Substitutions in a minibinder against a Micrococcales restriction endonuclease

The target was a restriction endonuclease from Micrococcales.

Target sequence: MPPNHYRAGADFEREVRAHLIRHGYEVIRSAGSKTKVDLLAFKTGQVLVIQCKRNGSLPPAERVEVRRIAALIPTALPLLAARPGITFNMLTGDGPHDRTPWAPDPKETP

Starting minibinder sequence: MKKKKKEFMVVKILIPDNLSKKEKKKRVKEGKKVAEKYKKENKIDRVMPMPMALTKKMLERIKRIEKLLKANKIPILTIEDGKIISVWRPEDDQ

All structures and binding outcomes described here were computed predictions, and none was measured in an experiment.

1. M50→Q + I65→Y + L68→K + N72→W sharply decreased predicted affinity. In the starting binder, loop residue M50 lay against target I28, while I65 and L68 on helix 2 both covered target E26 and F42. Binder N72 hydrogen-bonded to the target backbone at K43, G45 and Q46. The variant could not be placed reliably on the target. Disturbing nonpolar packing and hydrogen bonds together was probably too much, but no single substitution could be blamed. The starting design remained the parent sequence.

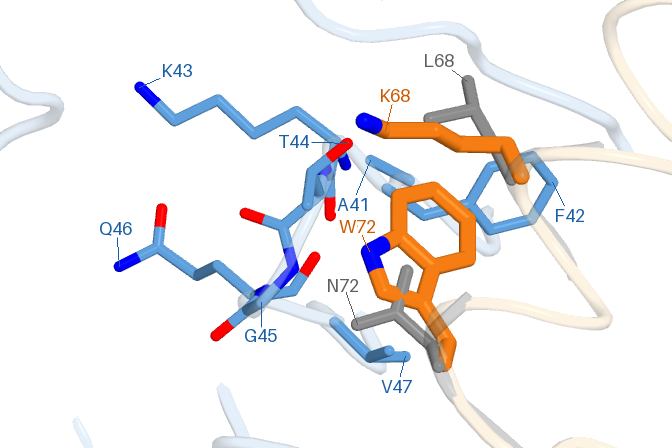
N72→W and L68→K overlaid on the earlier pose near target F42, K43 and G45, with old side chains gray, new ones orange and target residues blue. Dashes in these pictures mark polar contacts in a single prediction; the discussion ignores those that don't recur across predictions.

2. P49→A left predicted affinity about the same and was not kept. This binder loop proline only grazed target R29, A31 and T35, and alanine was similarly marginal beside target R29, S30 and A31. There seemed to be little packing to gain or lose.

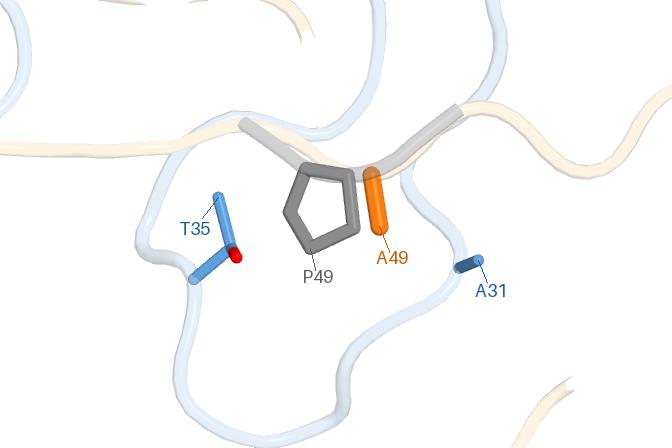
P49→A beside target A31 and T35.

3. F8→Y + K32→L + L68→K + N72→L was predicted to destabilize the complex severely and was discarded. On binder strand 1, Y8 retained the phenylalanine's contacts with target L40, I69, L72 and I73. Binder L32 lost the lysine's hydrogen bond to the backbone of target A31, and binder K68 gained a salt bridge to target E26 but left target K43. Leucine at binder position 72 touched target F42, G45 and V47, yet its side chain could not replace the asparagine's hydrogen bonds. Binder I74 also lost contact with target V47. The missing hydrogen bonds, or a new hydroxyl and charge beside nonpolar surfaces, could have caused the loss.

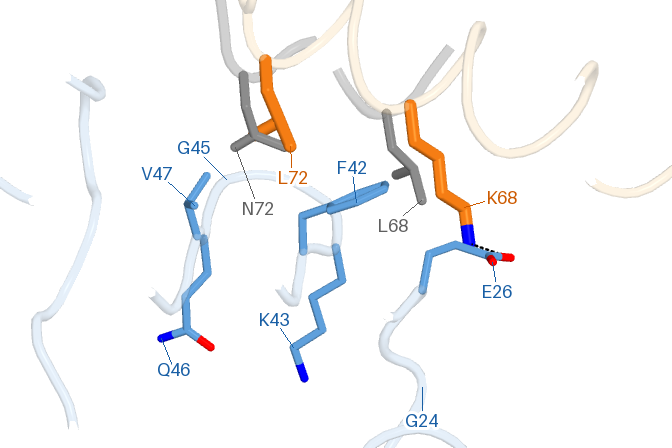
N72→L and L68→K near target E26, F42, G45 and V47.

4. With K21→A + K32→F, predicted affinity was essentially unchanged, and the parent sequence stood. Both positions were on binder helix 1, where residue 21 had no lasting target contact in either form. Binder F32 gave up the hydrogen bond to target A31 and rested against target A31 and G32. That bond was apparently dispensable, or else the new packing made up for it.

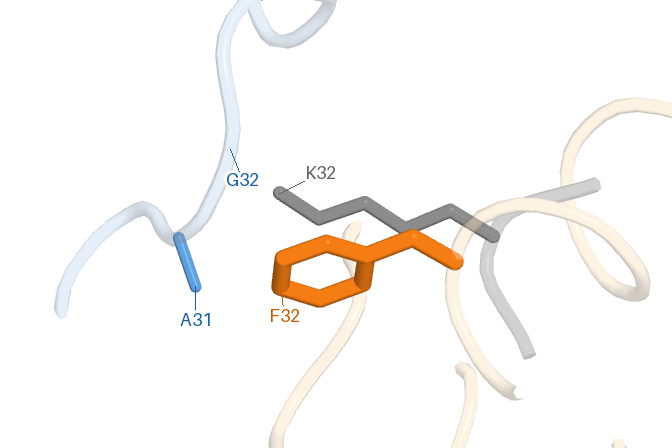
K32→F beside target A31 and G32.

5. V47→L, on binder strand 2, had no appreciable effect on predicted affinity and was not retained. Both side chains merely brushed target T35, so in this pose the extra carbon appeared to have nothing to fill.

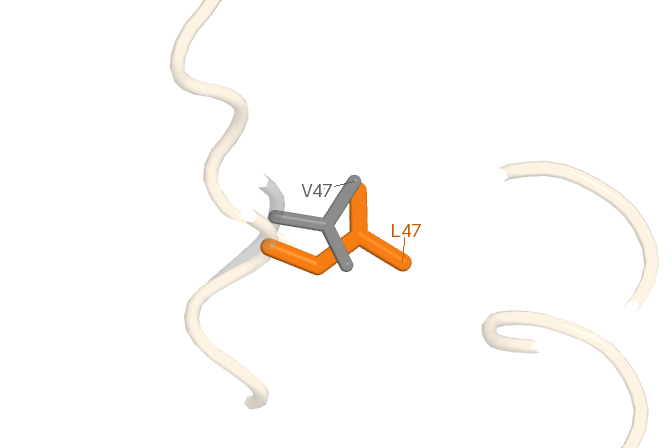
V47→L, with no target residue near enough to be drawn.

6. Predicted affinity decreased steeply with K6→L + F8→R + K32→E + R64→N, and the set was dropped. In the parent sequence, binder K6 had only skimmed target L72, but F8 had occupied the nonpolar patch of target L40, I69, L72 and I73. Binder K32 had bonded to target A31, and binder R64 had formed a salt bridge with target E26. No dependable pose emerged for the variant. A charge in place of F8 was a plausible cause, although this step did not separate it from the other substitutions.

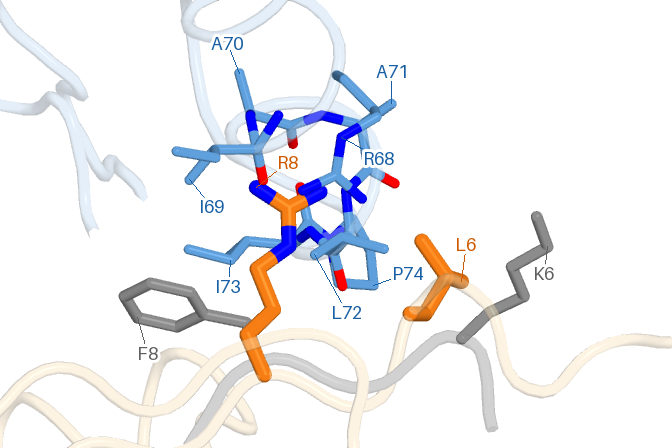
F8→R and K6→L overlaid on the earlier pose near target I69, L72 and I73.

7. R46→N increased predicted affinity and entered the parent sequence. On binder strand 2, the arginine had formed a salt bridge with target E65 while also lying close to the positive charge of target R68. Asparagine gave up both and hydrogen-bonded to target T35, and binder N72 gained a hydrogen bond to target T75. Beside this mixed pair of charges, relief from repulsion and the new bonds probably outweighed the lost salt bridge.

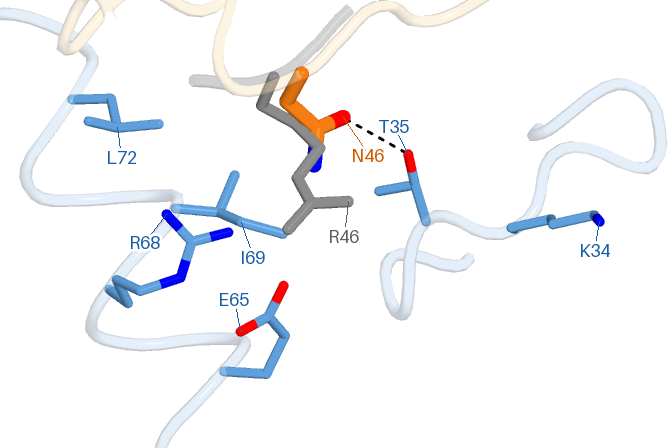
R46→N near target T35, E65 and R68.

8. M48→I was predicted to destabilize the complex, so methionine stayed. From binder strand 2, M48 had reached target I28, S30 and L40, whereas isoleucine made only glancing contact with the first two. Binder N72 also lost its bond to the backbone of target G45. The shorter, β-branched side chain seemed unable to reach as far across the target's strands.

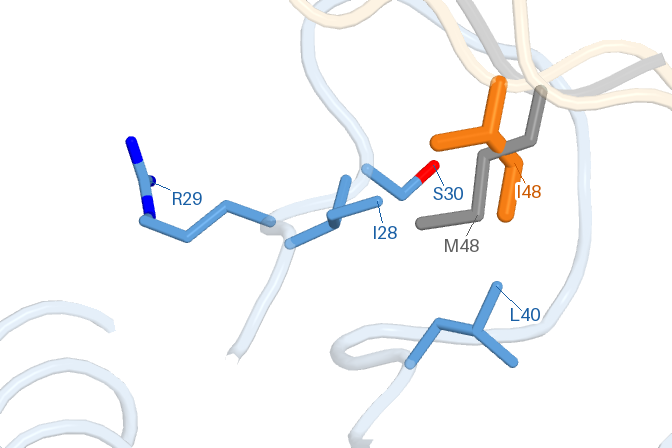
M48→I beside target I28, S30 and L40.

9. M50→P + L68→I was predicted to stabilize the complex, and both substitutions were carried forward. Binder P50 sat against target A31, whereas methionine had touched target I28. Binder I68 kept the leucine's contacts with target E26, F42 and K43. Binder V47 gained packing against target S30 and now lay against target I28, V37 and L40 as well. The gain came even though binder K32 left target A31, binder N46 lost its bond to target T35, and binder K6 and D45 approached like charges at target R68 and E65, respectively. Proline may have reseated the neighboring strand, but neither substitution was tested alone.

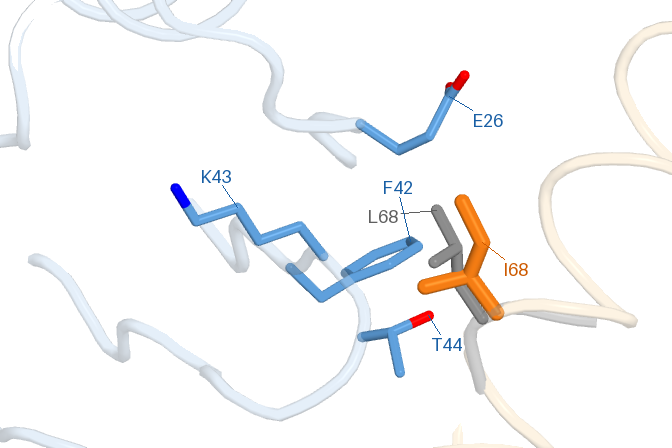
L68→I beside target E26, F42 and K43.

10. K5→Y + K39→R + V47→L + P49→A increased predicted affinity, and this variant became the parent sequence. Binder residue 5 still had no stable contact, and binder R39 only grazed target K34. Binder L47 took over the valine's site on target I28, S30, V37 and L40, while binder A49 touched target I28 more lightly than proline had. The backbone of binder M48 gained a hydrogen bond to target S33, binder P50 met target R29, and binder R61 regained a salt bridge with target E26. P49→A and V47→L had each been neutral in steps 2 and 5. With binder position 47 now facing a largely nonpolar site, leucine may have filled it better, though the gain could be assigned only to the whole set.

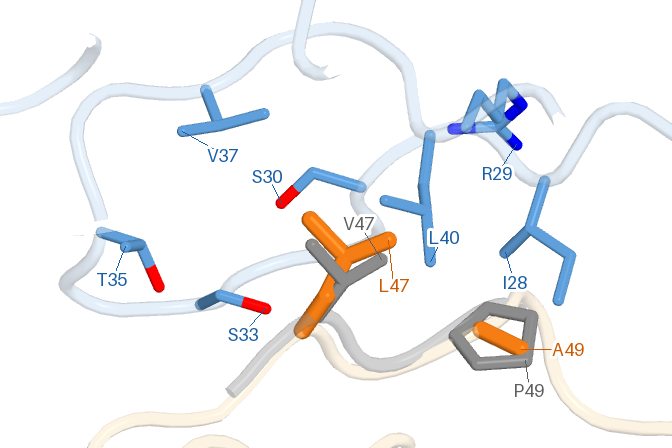
V47→L and P49→A near target I28, S30, V37 and L40.

11. F8→E caused a large decrease in predicted affinity and was rejected. Binder F8 had been nestled against target I69, L72 and I73, and with glutamate there was no reliable bound arrangement. Losing the ring and bringing a carboxylate to a nonpolar patch was probably costly. Together with step 6, this suggested that neither charge suited the site, although only the negative one was tested alone.

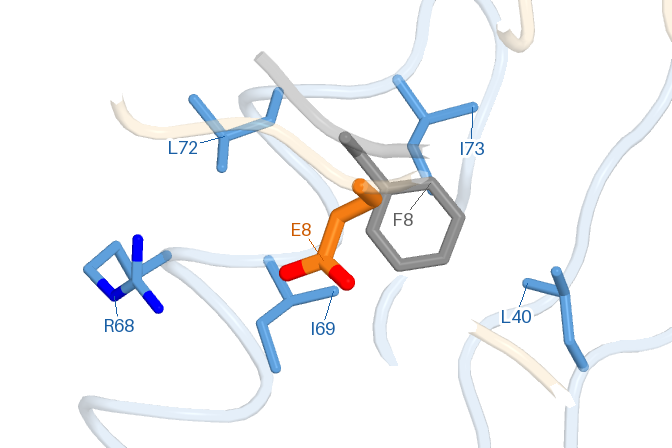
F8→E near target I69, L72 and I73.

12. L69→F was predicted to destabilize the complex strongly, and leucine was retained. On binder helix 2, L69 had rested on target F42. Phenylalanine kept that contact and extended to target I28, while binder L47 lost its packing against target I28 and L40. The larger ring apparently crowded its neighbor out, so that an added contact cost more valuable ones.

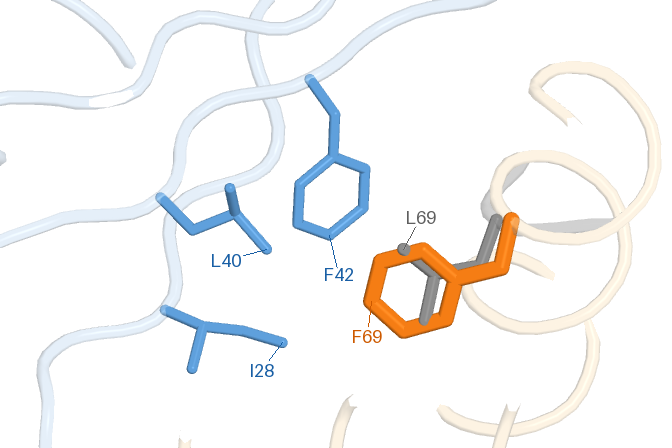
L69→F beside target I28, L40 and F42.

13. A large decrease in predicted affinity followed D45→E + P50→L + R61→Q + I74→V, and none was kept. Binder D45 had paired with target R68 and touched target I69 and L72, but the longer glutamate held no steady contact. Binder L50 lay on target I28 instead of R29 and A31. Binder Q61 offered a hydrogen bond to target E26 in place of the arginine's salt bridge and its bond to the backbone of target V27. Binder V74 left target V47 and scarcely reached target I73. Binder N46 lost its backbone bond to target T35, and binder L47 parted from target I28 and S30. Strand 2 appeared to have loosened, and new bonds from binder N72 to target Q46 and T75 did not compensate. The share of each substitution remained unknown.

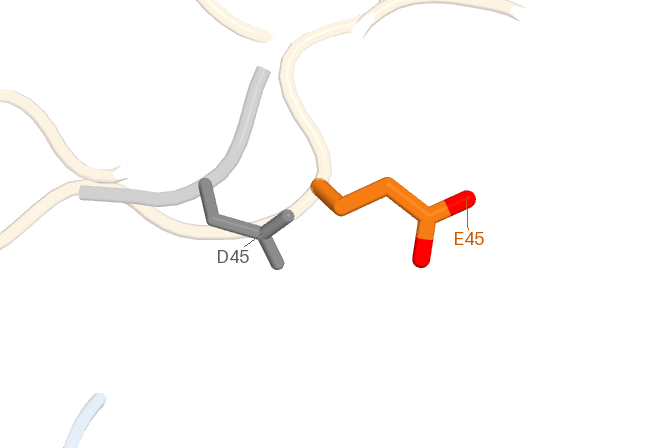
D45→E with the old binder overlaid on the new pose and no target residue near enough to be drawn.

14. N72→M decreased predicted affinity, leaving the parent sequence as it was. The binder's asparagine had hydrogen-bonded to the backbone of target K43 and G45. Methionine instead lay along target T44, G45, Q46 and V47, and binder R64 lost its packing against target E26. This exposed backbone seemed to favor a polar partner over broader nonpolar contact, consistent with steps 1 and 3.

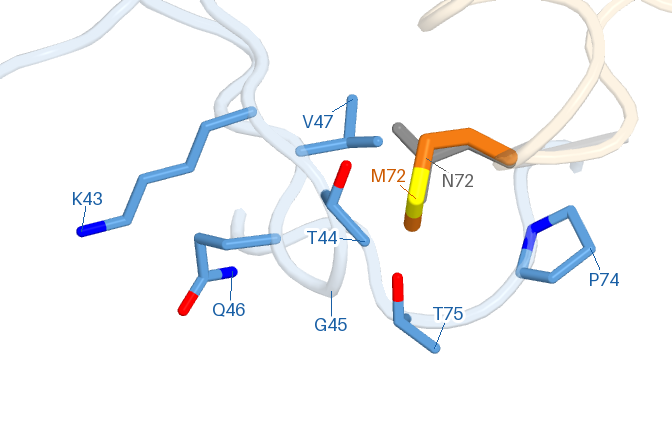
N72→M beside target K43, T44, G45, Q46 and V47.

15. I68→V made little difference to predicted affinity and was not adopted. The binder's valine touched target F42 and K43 just as isoleucine had, which suggested that a smaller aliphatic side chain sufficed. Binder N72 gained a bond to the backbone of target Q46, and binder R39 neared the like charge of target K34. The bond from binder M48 to target S33 and the salt bridge from binder R61 to target E26 disappeared, so neither looked essential.

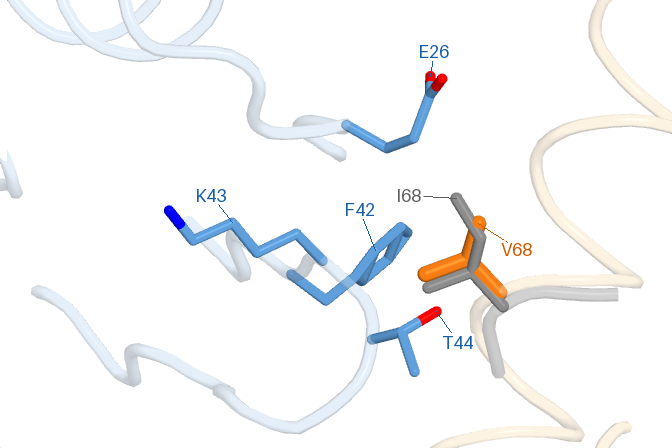
I68→V beside target E26, F42 and K43.

16. I74→L was predicted to destabilize the complex greatly and was not kept. In the binder loop after helix 2, isoleucine had spanned target V47 and I73, whereas leucine reached only I73. Farther away, binder L47 left target I28, and binder N46 and M48 lost their backbone bonds to target T35 and S33, respectively. Because the two side chains are isomers, shape was the likely cause, though the local contacts did not fully explain so large an effect.

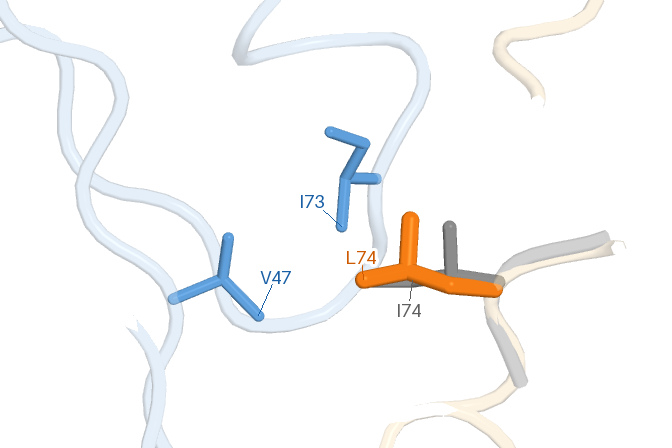
I74→L beside target V47 and I73.

The best design came from step 10 and carried K5→Y + K39→R + R46→N + V47→L + P49→A + M50→P + L68→I. Its predicted affinity was far higher than that of the starting design, and its interface was modelled with confidence.

Final minibinder sequence: MKKKYKEFMVVKILIPDNLSKKEKKKRVKEGKKVAEKYRKENKIDNLMAPPMALTKKMLERIKRIEKILKANKIPILTIEDGKIISVWRPEDDQ

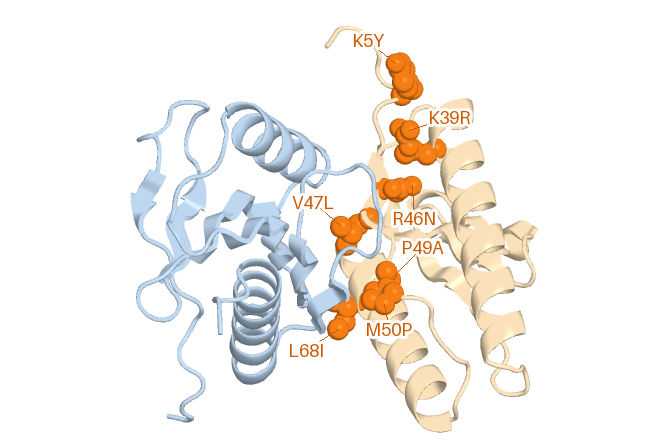
The whole final complex, with the target pale blue, the binder pale orange and side chains that differ from the start shown as orange spheres.

The predictions favored well-fitted nonpolar side chains on three neighboring parts of the target. Binder F8 and I74 covered the patch formed by target V47, I69, L72 and I73, where phenylalanine and isoleucine were preferred. Binder L47 occupied the surface of target I28, S30, V37 and L40. The aliphatic binder residues I65, I68 and L69 surrounded target F42, with position 68 accepting leucine, isoleucine or valine.

Around this core, the favored design used binder N72 to hydrogen-bond to the backbone of target K43 and G45. Binder R61 and R64 supplied positive charge at target E26, and binder D45 paired with target R68, though none of these pairings was tested by a single substitution. Binder strand 2, with a neutral N46 and an unbranched M48, made backbone bonds to target A31, S33 and T35, while binder P50 rested on target R29 and A31.

On the binder, the predictions argued against charge at position 8, arginine at 46, isoleucine at 48 in the earlier pose, aromatic bulk at 69, a nonpolar side chain at 72, and even the seemingly conservative leucine at 74.